# Designing a minibinder for glutathione peroxidase

The target is glutathione peroxidase, an enzyme that reduces peroxides. Its binding site consists mostly of loops, along with one helical residue.

Target sequence: MSEFYKLSPKDKKGEPFPFSQLEGKVVLIVNVASKCGFTPQYEELEALYKKYKDQGLVVLGFPCNQFGSQEPGSDEEIGQFCQLNYGVSFPVLKKVDVNGGNADPVYEYLKSQKSGLLGFRGIKWNFEKFLVDKKGVVQQRYSSLTKPSSLDSAIADLLKA

Starting binder, 94 residues: DRFYRPYRRYMDRLLRVYQAAIQEDPDTYPDYAGMMQAIYEEAIEHLERYYERQRRRGDPNADRDYRRDRRQVTRLHRSRMRALRRTYERRLRQ

Computed backbone of the complex, before any changes:
Amino acid sequence: MSEFYKLSPKDKKGEPFPFSQLEGKVVLIVNVASKCGFTPQYEELEALYKKYKDQGLVVLGFPCNQFGSQEPGSDEEIGQFCQLNYGVSFPVLKKVDVNGGNADPVYEYLKSQKSGLLGFRGIKWNFEKFLVDKKGVVQQRYSSLTKPSSLDSAIADLLKA
Amino acid sequence: DRFYRPYRRYMDRLLRVYQAAIQEDPDTYPDYAGMMQAIYEEAIEHLERYYERQRRRGDPNADRDYRRDRRQVTRLHRSRMRALRRTYERRLRQ
Repeated sequence: MSEFYKLSPKDKKGEPFPFSQLEGKVVLIVNVASKCGFTPQYEELEALYKKYKDQGLVVLGFPCNQFGSQEPGSDEEIGQFCQLNYGVSFPVLKKVDVNGGNADPVYEYLKSQKSGLLGFRGIKWNFEKFLVDKKGVVQQRYSSLTKPSSLDSAIADLLKA
Repeated sequence: DRFYRPYRRYMDRLLRVYQAAIQEDPDTYPDYAGMMQAIYEEAIEHLERYYERQRRRGDPNADRDYRRDRRQVTRLHRSRMRALRRTYERRLRQ
């Protein structure tokens, strides 16, 4: 069993969200912010989720305030923003740190499995993406510049495996 | 020079991509500037860790080489941040 499935971050209400429930699913994990120039990516993330959720795609948003202080609100305010402005129906979890000594264990694990540019592990900005296969293996890491729509074929391929 | 040449080539490519993106949407400038700053900060952390390991292995040049590489990386960073800001400022006048 992958170490990925032993992770258990919290949802926006502070309740456990155990990743053991994600076994057999393809998981797209994104650190997000509501006051970032990349917030239009929420729309494309939702489109991917709607397209593939019945085939086993899960999309998880982790709000993070570490990049330009662009996610200052409470977990409730963040959840309402995503739903009202972008119609987000995938889970948006509790706000976390992704870098530094207080980084959430999910992000410590993801960074240990896939490096970014130049082999650097640190998350560089809002809307980095990690794509995890049905066996909990981190397959790809994508920068903030990669639009979610460009992940379509990679998601489809992993769902067919 | 093992770190700096690949780093410089990569940063020069990123600058071109970021400049094009800011021309398309100047409201994204703070995000691209932030990304470039974050990459620089991790490059410095990488150099610190790498040369600390070389010092522990007995390399007598580790401190000198660290200072050389840090200076090169920092000079490049300042130059590329100025170039990005100039692109943004020019775009605002259009």

All structures and changes in binding here come from computation, not experiment. Each design is compared with the incumbent, the best so far. Swapped residues belong to the binder, and the residues they touch belong to the target.

## The central helix and its neighbors

What follows from Y10V, I39W and E42M? Y10 touches L117 and L118, and I39 meets K124. E42 lies against F120, forms a salt bridge with K124 and hydrogen-bonds to the R121 and G122 backbone. The design ranks about level, so the incumbent stays. V10 loses L117 and M42 loses the polar bonds, but W39 adds L117, L118 and F120, perhaps compensating.

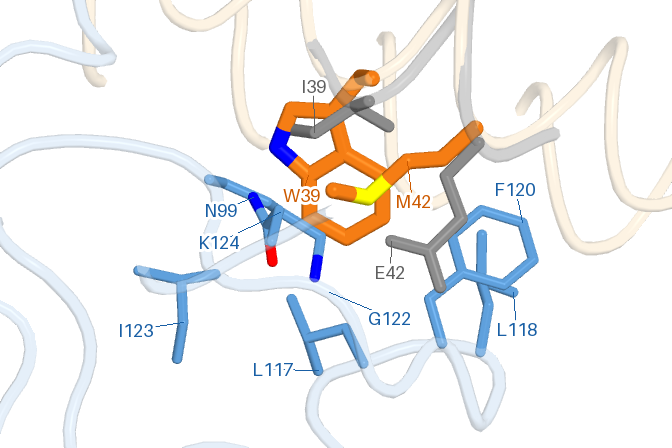
E42M and I39W near target L117, L118, F120 and K124, with old side chains gray, new ones orange and target residues blue. In every panel, a dashed line is a polar contact in that particular model; the text follows the consensus of the predictions, so the two can differ.

How do D31K and I39R fare? D31 touches F38 and hydrogen-bonds to Q70, W125 and the G37 backbone, while I39 meets K124. Predicted affinity falls sharply, and no reliable pose emerges. Lysine cannot accept aspartate's hydrogen bonds, and arginine may repel K124.

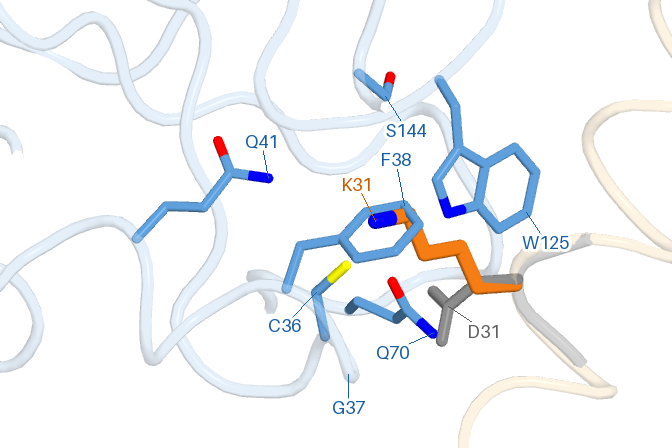
D31K overlaid on the incumbent's pose, near target G37, F38, Q70 and W125.

What about Y32D with M35Y? Both original residues touch F38 and L145, and M35 also reaches W125 and S144. The pair scores far below the incumbent, with its placement uncertain. This largely nonpolar patch may suit neither a charge nor a rigid ring replacing flexible methionine.

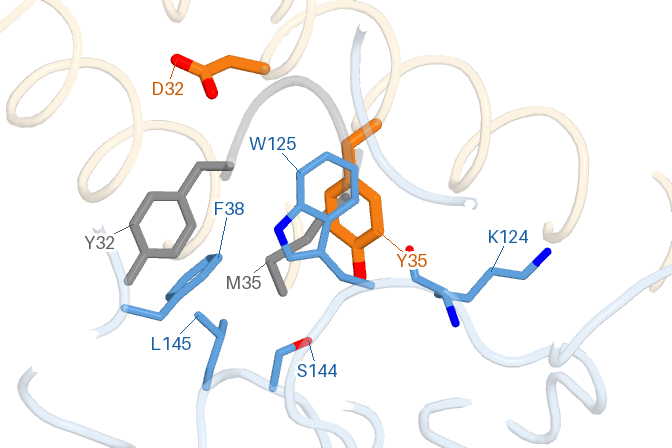
M35Y and Y32D near target F38, W125, S144 and L145.

What do Y10E, H46Y and D63E do together? Y10 rests on L117 and L118, H46 rests on F120, and D63 has no lasting target contact. The design greatly outperforms in silico and becomes the incumbent. E10 and Y46 keep the same partners, E63 stays off the interface, and binder I39 gains L117. Tyrosine may cover F120 better, but no swap can be credited alone.

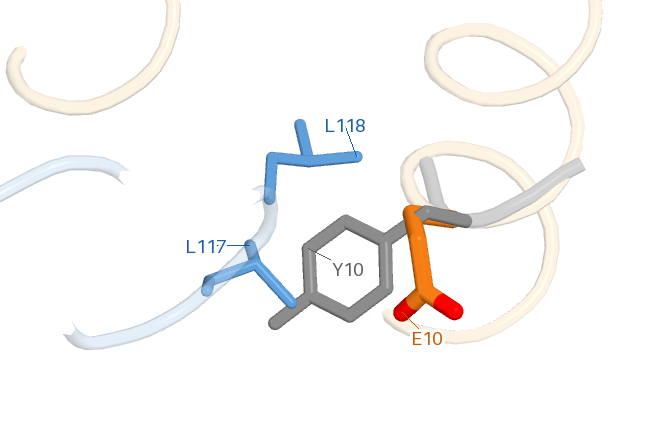
Y10E beside target L117 and L118.

## Around target W125 and K124

What happens with D31E, G34A and M35K? D31 bonds to G37, Q70 and W125, G34 grazes W125, and M35 sits between F38, W125, S144 and L145. The combination is computed to be highly unfavorable and has no dependable pose. Burying lysine could be costly, and glutamate may overreach aspartate's partners.

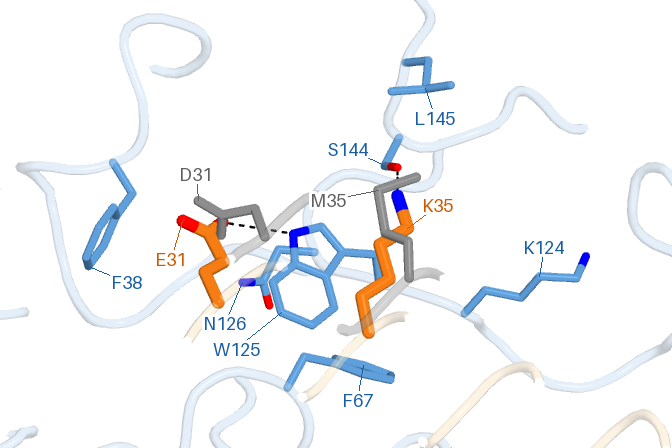
M35K and D31E near target F38, W125, S144 and L145.

And if D31E comes with E42G? D31 bonds to G37, Q70 and W125, and E42 to R121, G122 and K124. This design ranks far lower, and its binding mode is unresolved. Glycine removes the side chain serving one polar site and may loosen the helix, while glutamate may misfit the other.

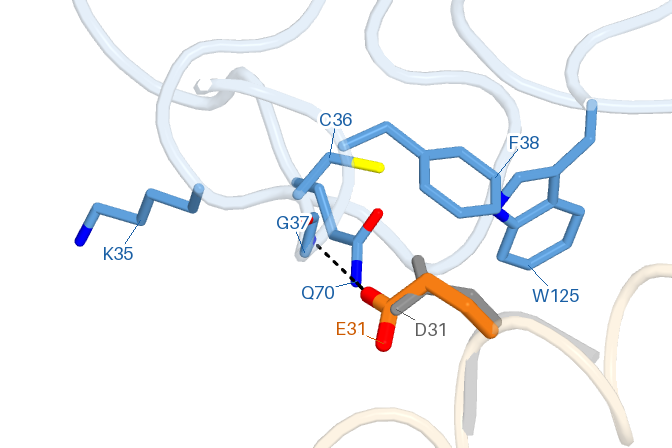
D31E near target G37, F38, Q70 and W125.

How does the binder respond to L14R and A38L? L14 brushes L117, and binder A38 touches K124. Predicted affinity drops steeply. Yet R14 now rests against L117, and L38 adds F67 and W125. Extra contact need not mean better fit, and leucine may crowd a space suited to alanine.

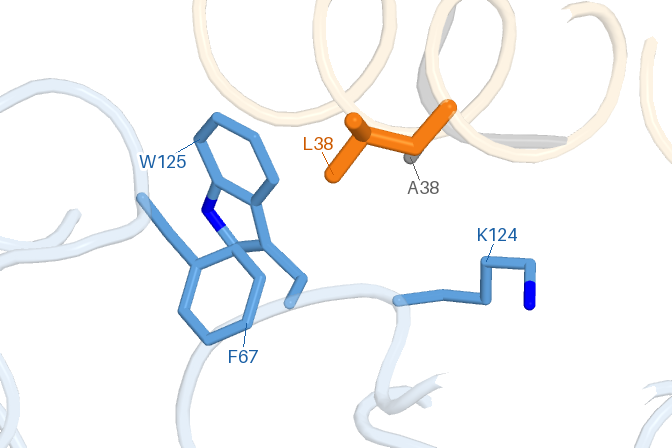
A38L beside target F67, K124 and W125.

Where do F3Q, Y32F and M35S lead? F3 meets F120, while Y32 and M35 share F38 and L145. The design underperforms badly in silico, without a trustworthy pose. Y32F removes only a hydroxyl, so the nonpolar surface lost at positions 3 and 35 seems the likelier cause.

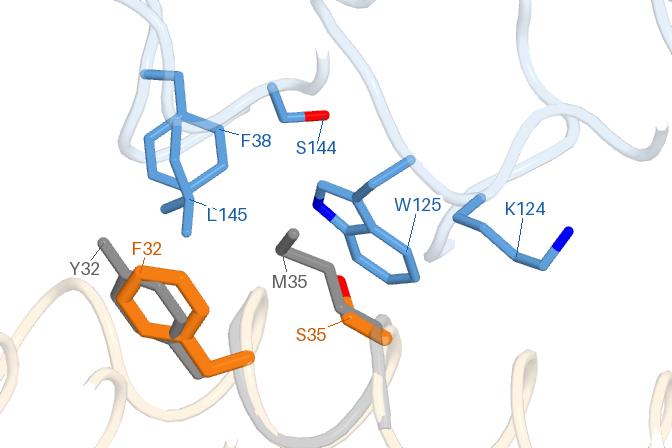
M35S and Y32F overlaid on the incumbent's pose, near target F38, W125 and L145.

What comes of M11V and D31Y? M11 skims L117, and D31 bonds to G37, Q70 and W125. The result scores far below the incumbent and cannot be placed with confidence. A bulky ring probably cannot reproduce the compact carboxylate's bonds.

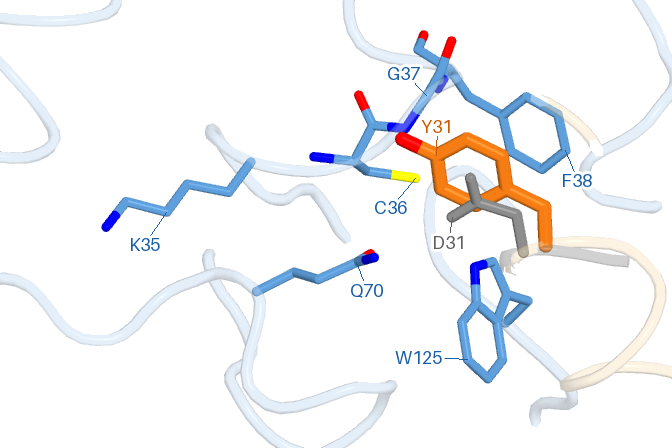
D31Y overlaid on the incumbent's pose, near target G37, Q70 and W125.

What is the effect of E42R, A43L and Y46F? All three original residues touch F120, and E42 also pairs with K124. The set is computed to be strongly unfavorable, leaving the pose uncertain. Arginine may turn attraction to K124 into repulsion, and leucine may crowd F120.

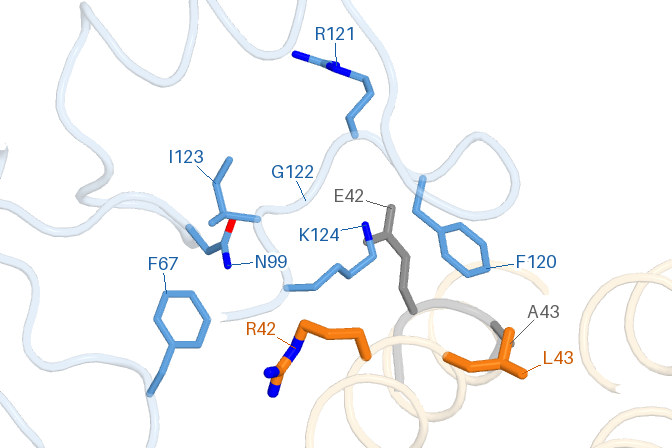
E42R and A43L near target F120, R121, G122 and K124.

How do E10D and A38V compare? E10 spans L117 and L118, and binder A38 meets K124. They rank much lower. The shorter D10 loses L117, while V38 adds W125. As with leucine, extra bulk at position 38 may obstruct the fit.

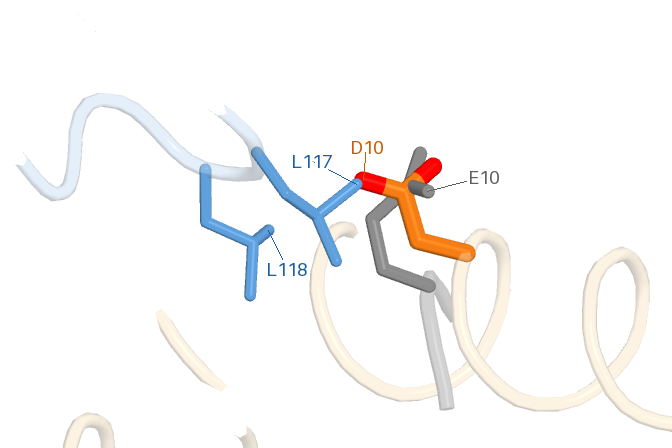
E10D beside target L117 and L118.

What do D31M and G34V change? D31 bonds to G37, Q70 and W125, and G34 lightly contacts W125. Predicted affinity falls a long way. Both new side chains touch W125, and M31 reaches L145, but the hydrogen bonds vanish. Binder Y32 and M35 also lose F38, suggesting that the helix shifts.

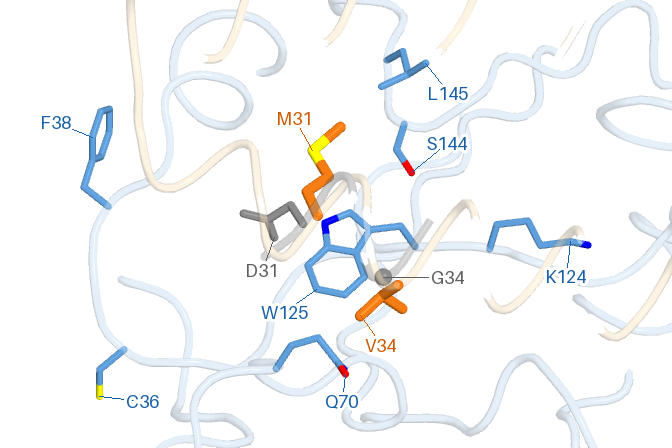
D31M and G34V near target F38, Q70, W125 and L145.

## The rim and the first helix

What happens with P6R and T28M? P6 only grazes L118, and T28 only grazes G37. The design scores above the incumbent and replaces it. R6 now lies against L118, and M28 covers G37 and F38. Longer side chains plausibly fill out the rim, and removing proline may steady the first helix.

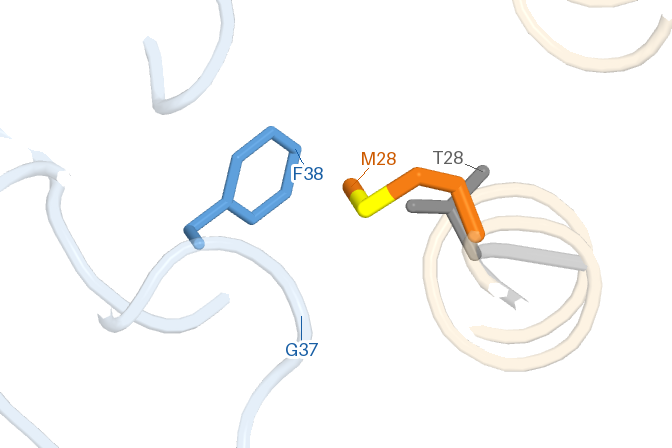
T28M beside target G37 and F38.

What about Y18E with M28F? Y18 touches L145, and M28 covers G37 and F38. This pair underperforms in silico. F28 retains both partners, but E18 has no stable contact, so uncovering L145 is a reasonable explanation.

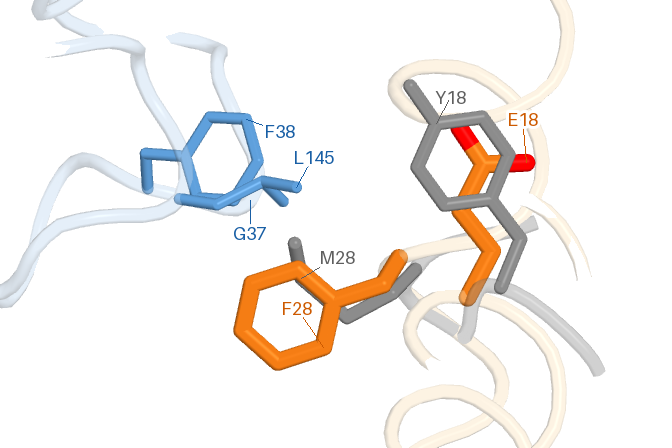
M28F and Y18E near target G37, F38 and L145.

How do R6L and I39P fare? R6 meets L118, and I39 meets L117 and K124. They score far below the incumbent. L6 scarcely reaches L118, and both P39 and binder E42 lose packing against K124. Proline probably distorts the central helix.

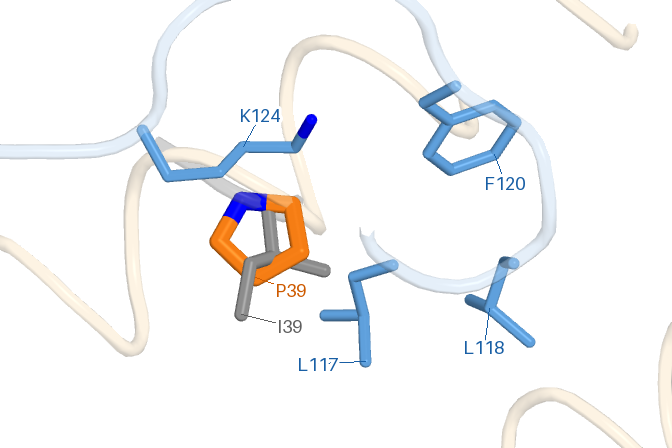
I39P near target L117, L118, F120 and K124.

What follows from R6F and L14V? R6 rests on L118, and L14 brushes L117. The design ranks far lower. F6 keeps L118, while V14 grazes L145 instead. Binder R13 and V17 gain L145 as Y18 loses it, and E10 loses L117, suggesting that the first helix slips.

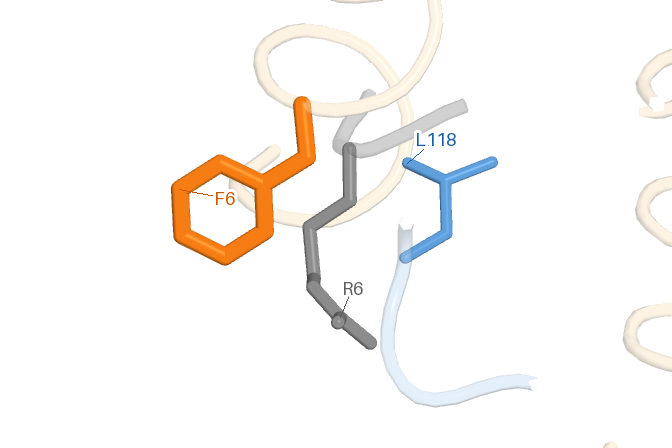
R6F beside target L118.

## The polar sites and target L145

What do L14Y, D31Q and E42Q do? L14 skims L117, D31 bonds to G37 and W125 in this incumbent, and E42 bonds to R121, G122 and K124. The swaps are computed to be very unfavorable. Y14 contacts L117, Q31 bonds only to W125, and Q42 bonds to the G122 and I123 backbone but loses the salt bridge. Neutral amides may be poor substitutes here, though Y14 could contribute.

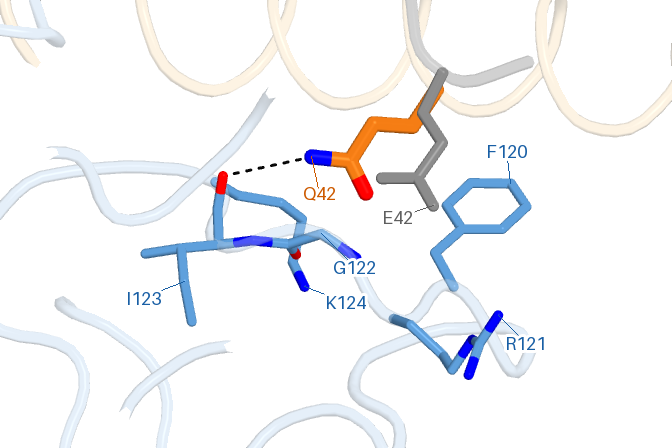
E42Q near target F120, R121, G122, I123 and K124.

Where do V17I and A21G leave the binder? V17 just reaches L145, and A21 makes no sustained contact. Predicted affinity rises, and this design becomes the incumbent. I17 sits against L145, while binder Y32 loses F38 and L145. Isoleucine's extra carbon may improve the fit. G21 stays off the target, so contacts do not explain any role it has.

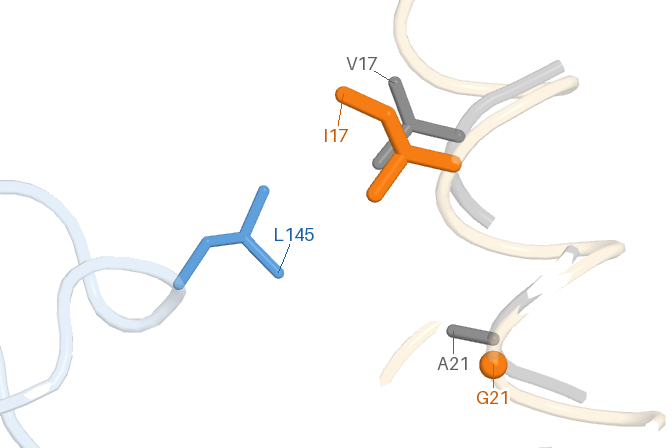
V17I and A21G with target L145.

## What this target wants

The best design carries P6R, Y10E, V17I, A21G, T28M, H46Y and D63E. It ranks far above the start, with a confidently modelled interface.

Final binder: DRFYRRYRREMDRLLRIYQAGIQEDPDMYPDYAGMMQAIYEEAIEYLERYYERQRRRGDPNAERDYRRDRRQVTRLHRSRMRALRRTYERRLRQ

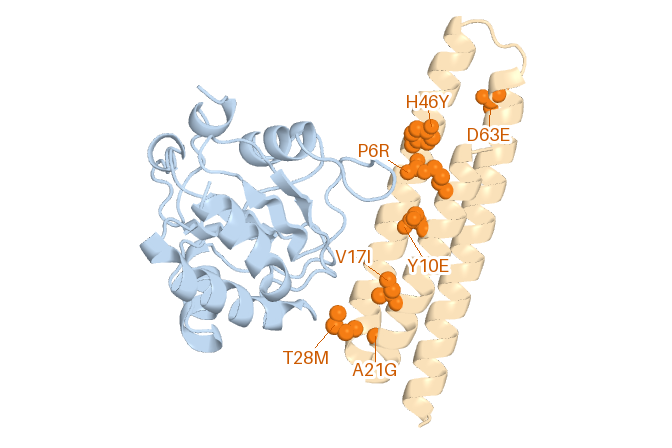
The final complex, with the target pale blue, the binder pale orange and side chains that differ from the start as orange spheres.

Swaps always came in groups, so lessons about single positions are inferences. The predictions favor a short carboxylate at binder position 31, bonded to target G37, Q70 and W125, and flexible, nonpolar M35 among target F38, W125, S144 and L145. Every design replacing either ranks far lower. They also favor E42 facing target K124 and the nearby backbone, although methionine is tolerated alongside Y10V and I39W.

Around this core, the predictions favor aromatic F3 and Y46 on target F120, and Y7, long-chained E10 and nonpolar I39 along target L117 and L118. I17 and Y18 cover target L145, and M28 covers target G37 and F38.

The predictions favor keeping binder G34, A38 and A43 small and retaining L14. They argue against positive charges at binder positions 31, 35, 39 and 42, proline within the central helix, and bulk added merely to gain contacts.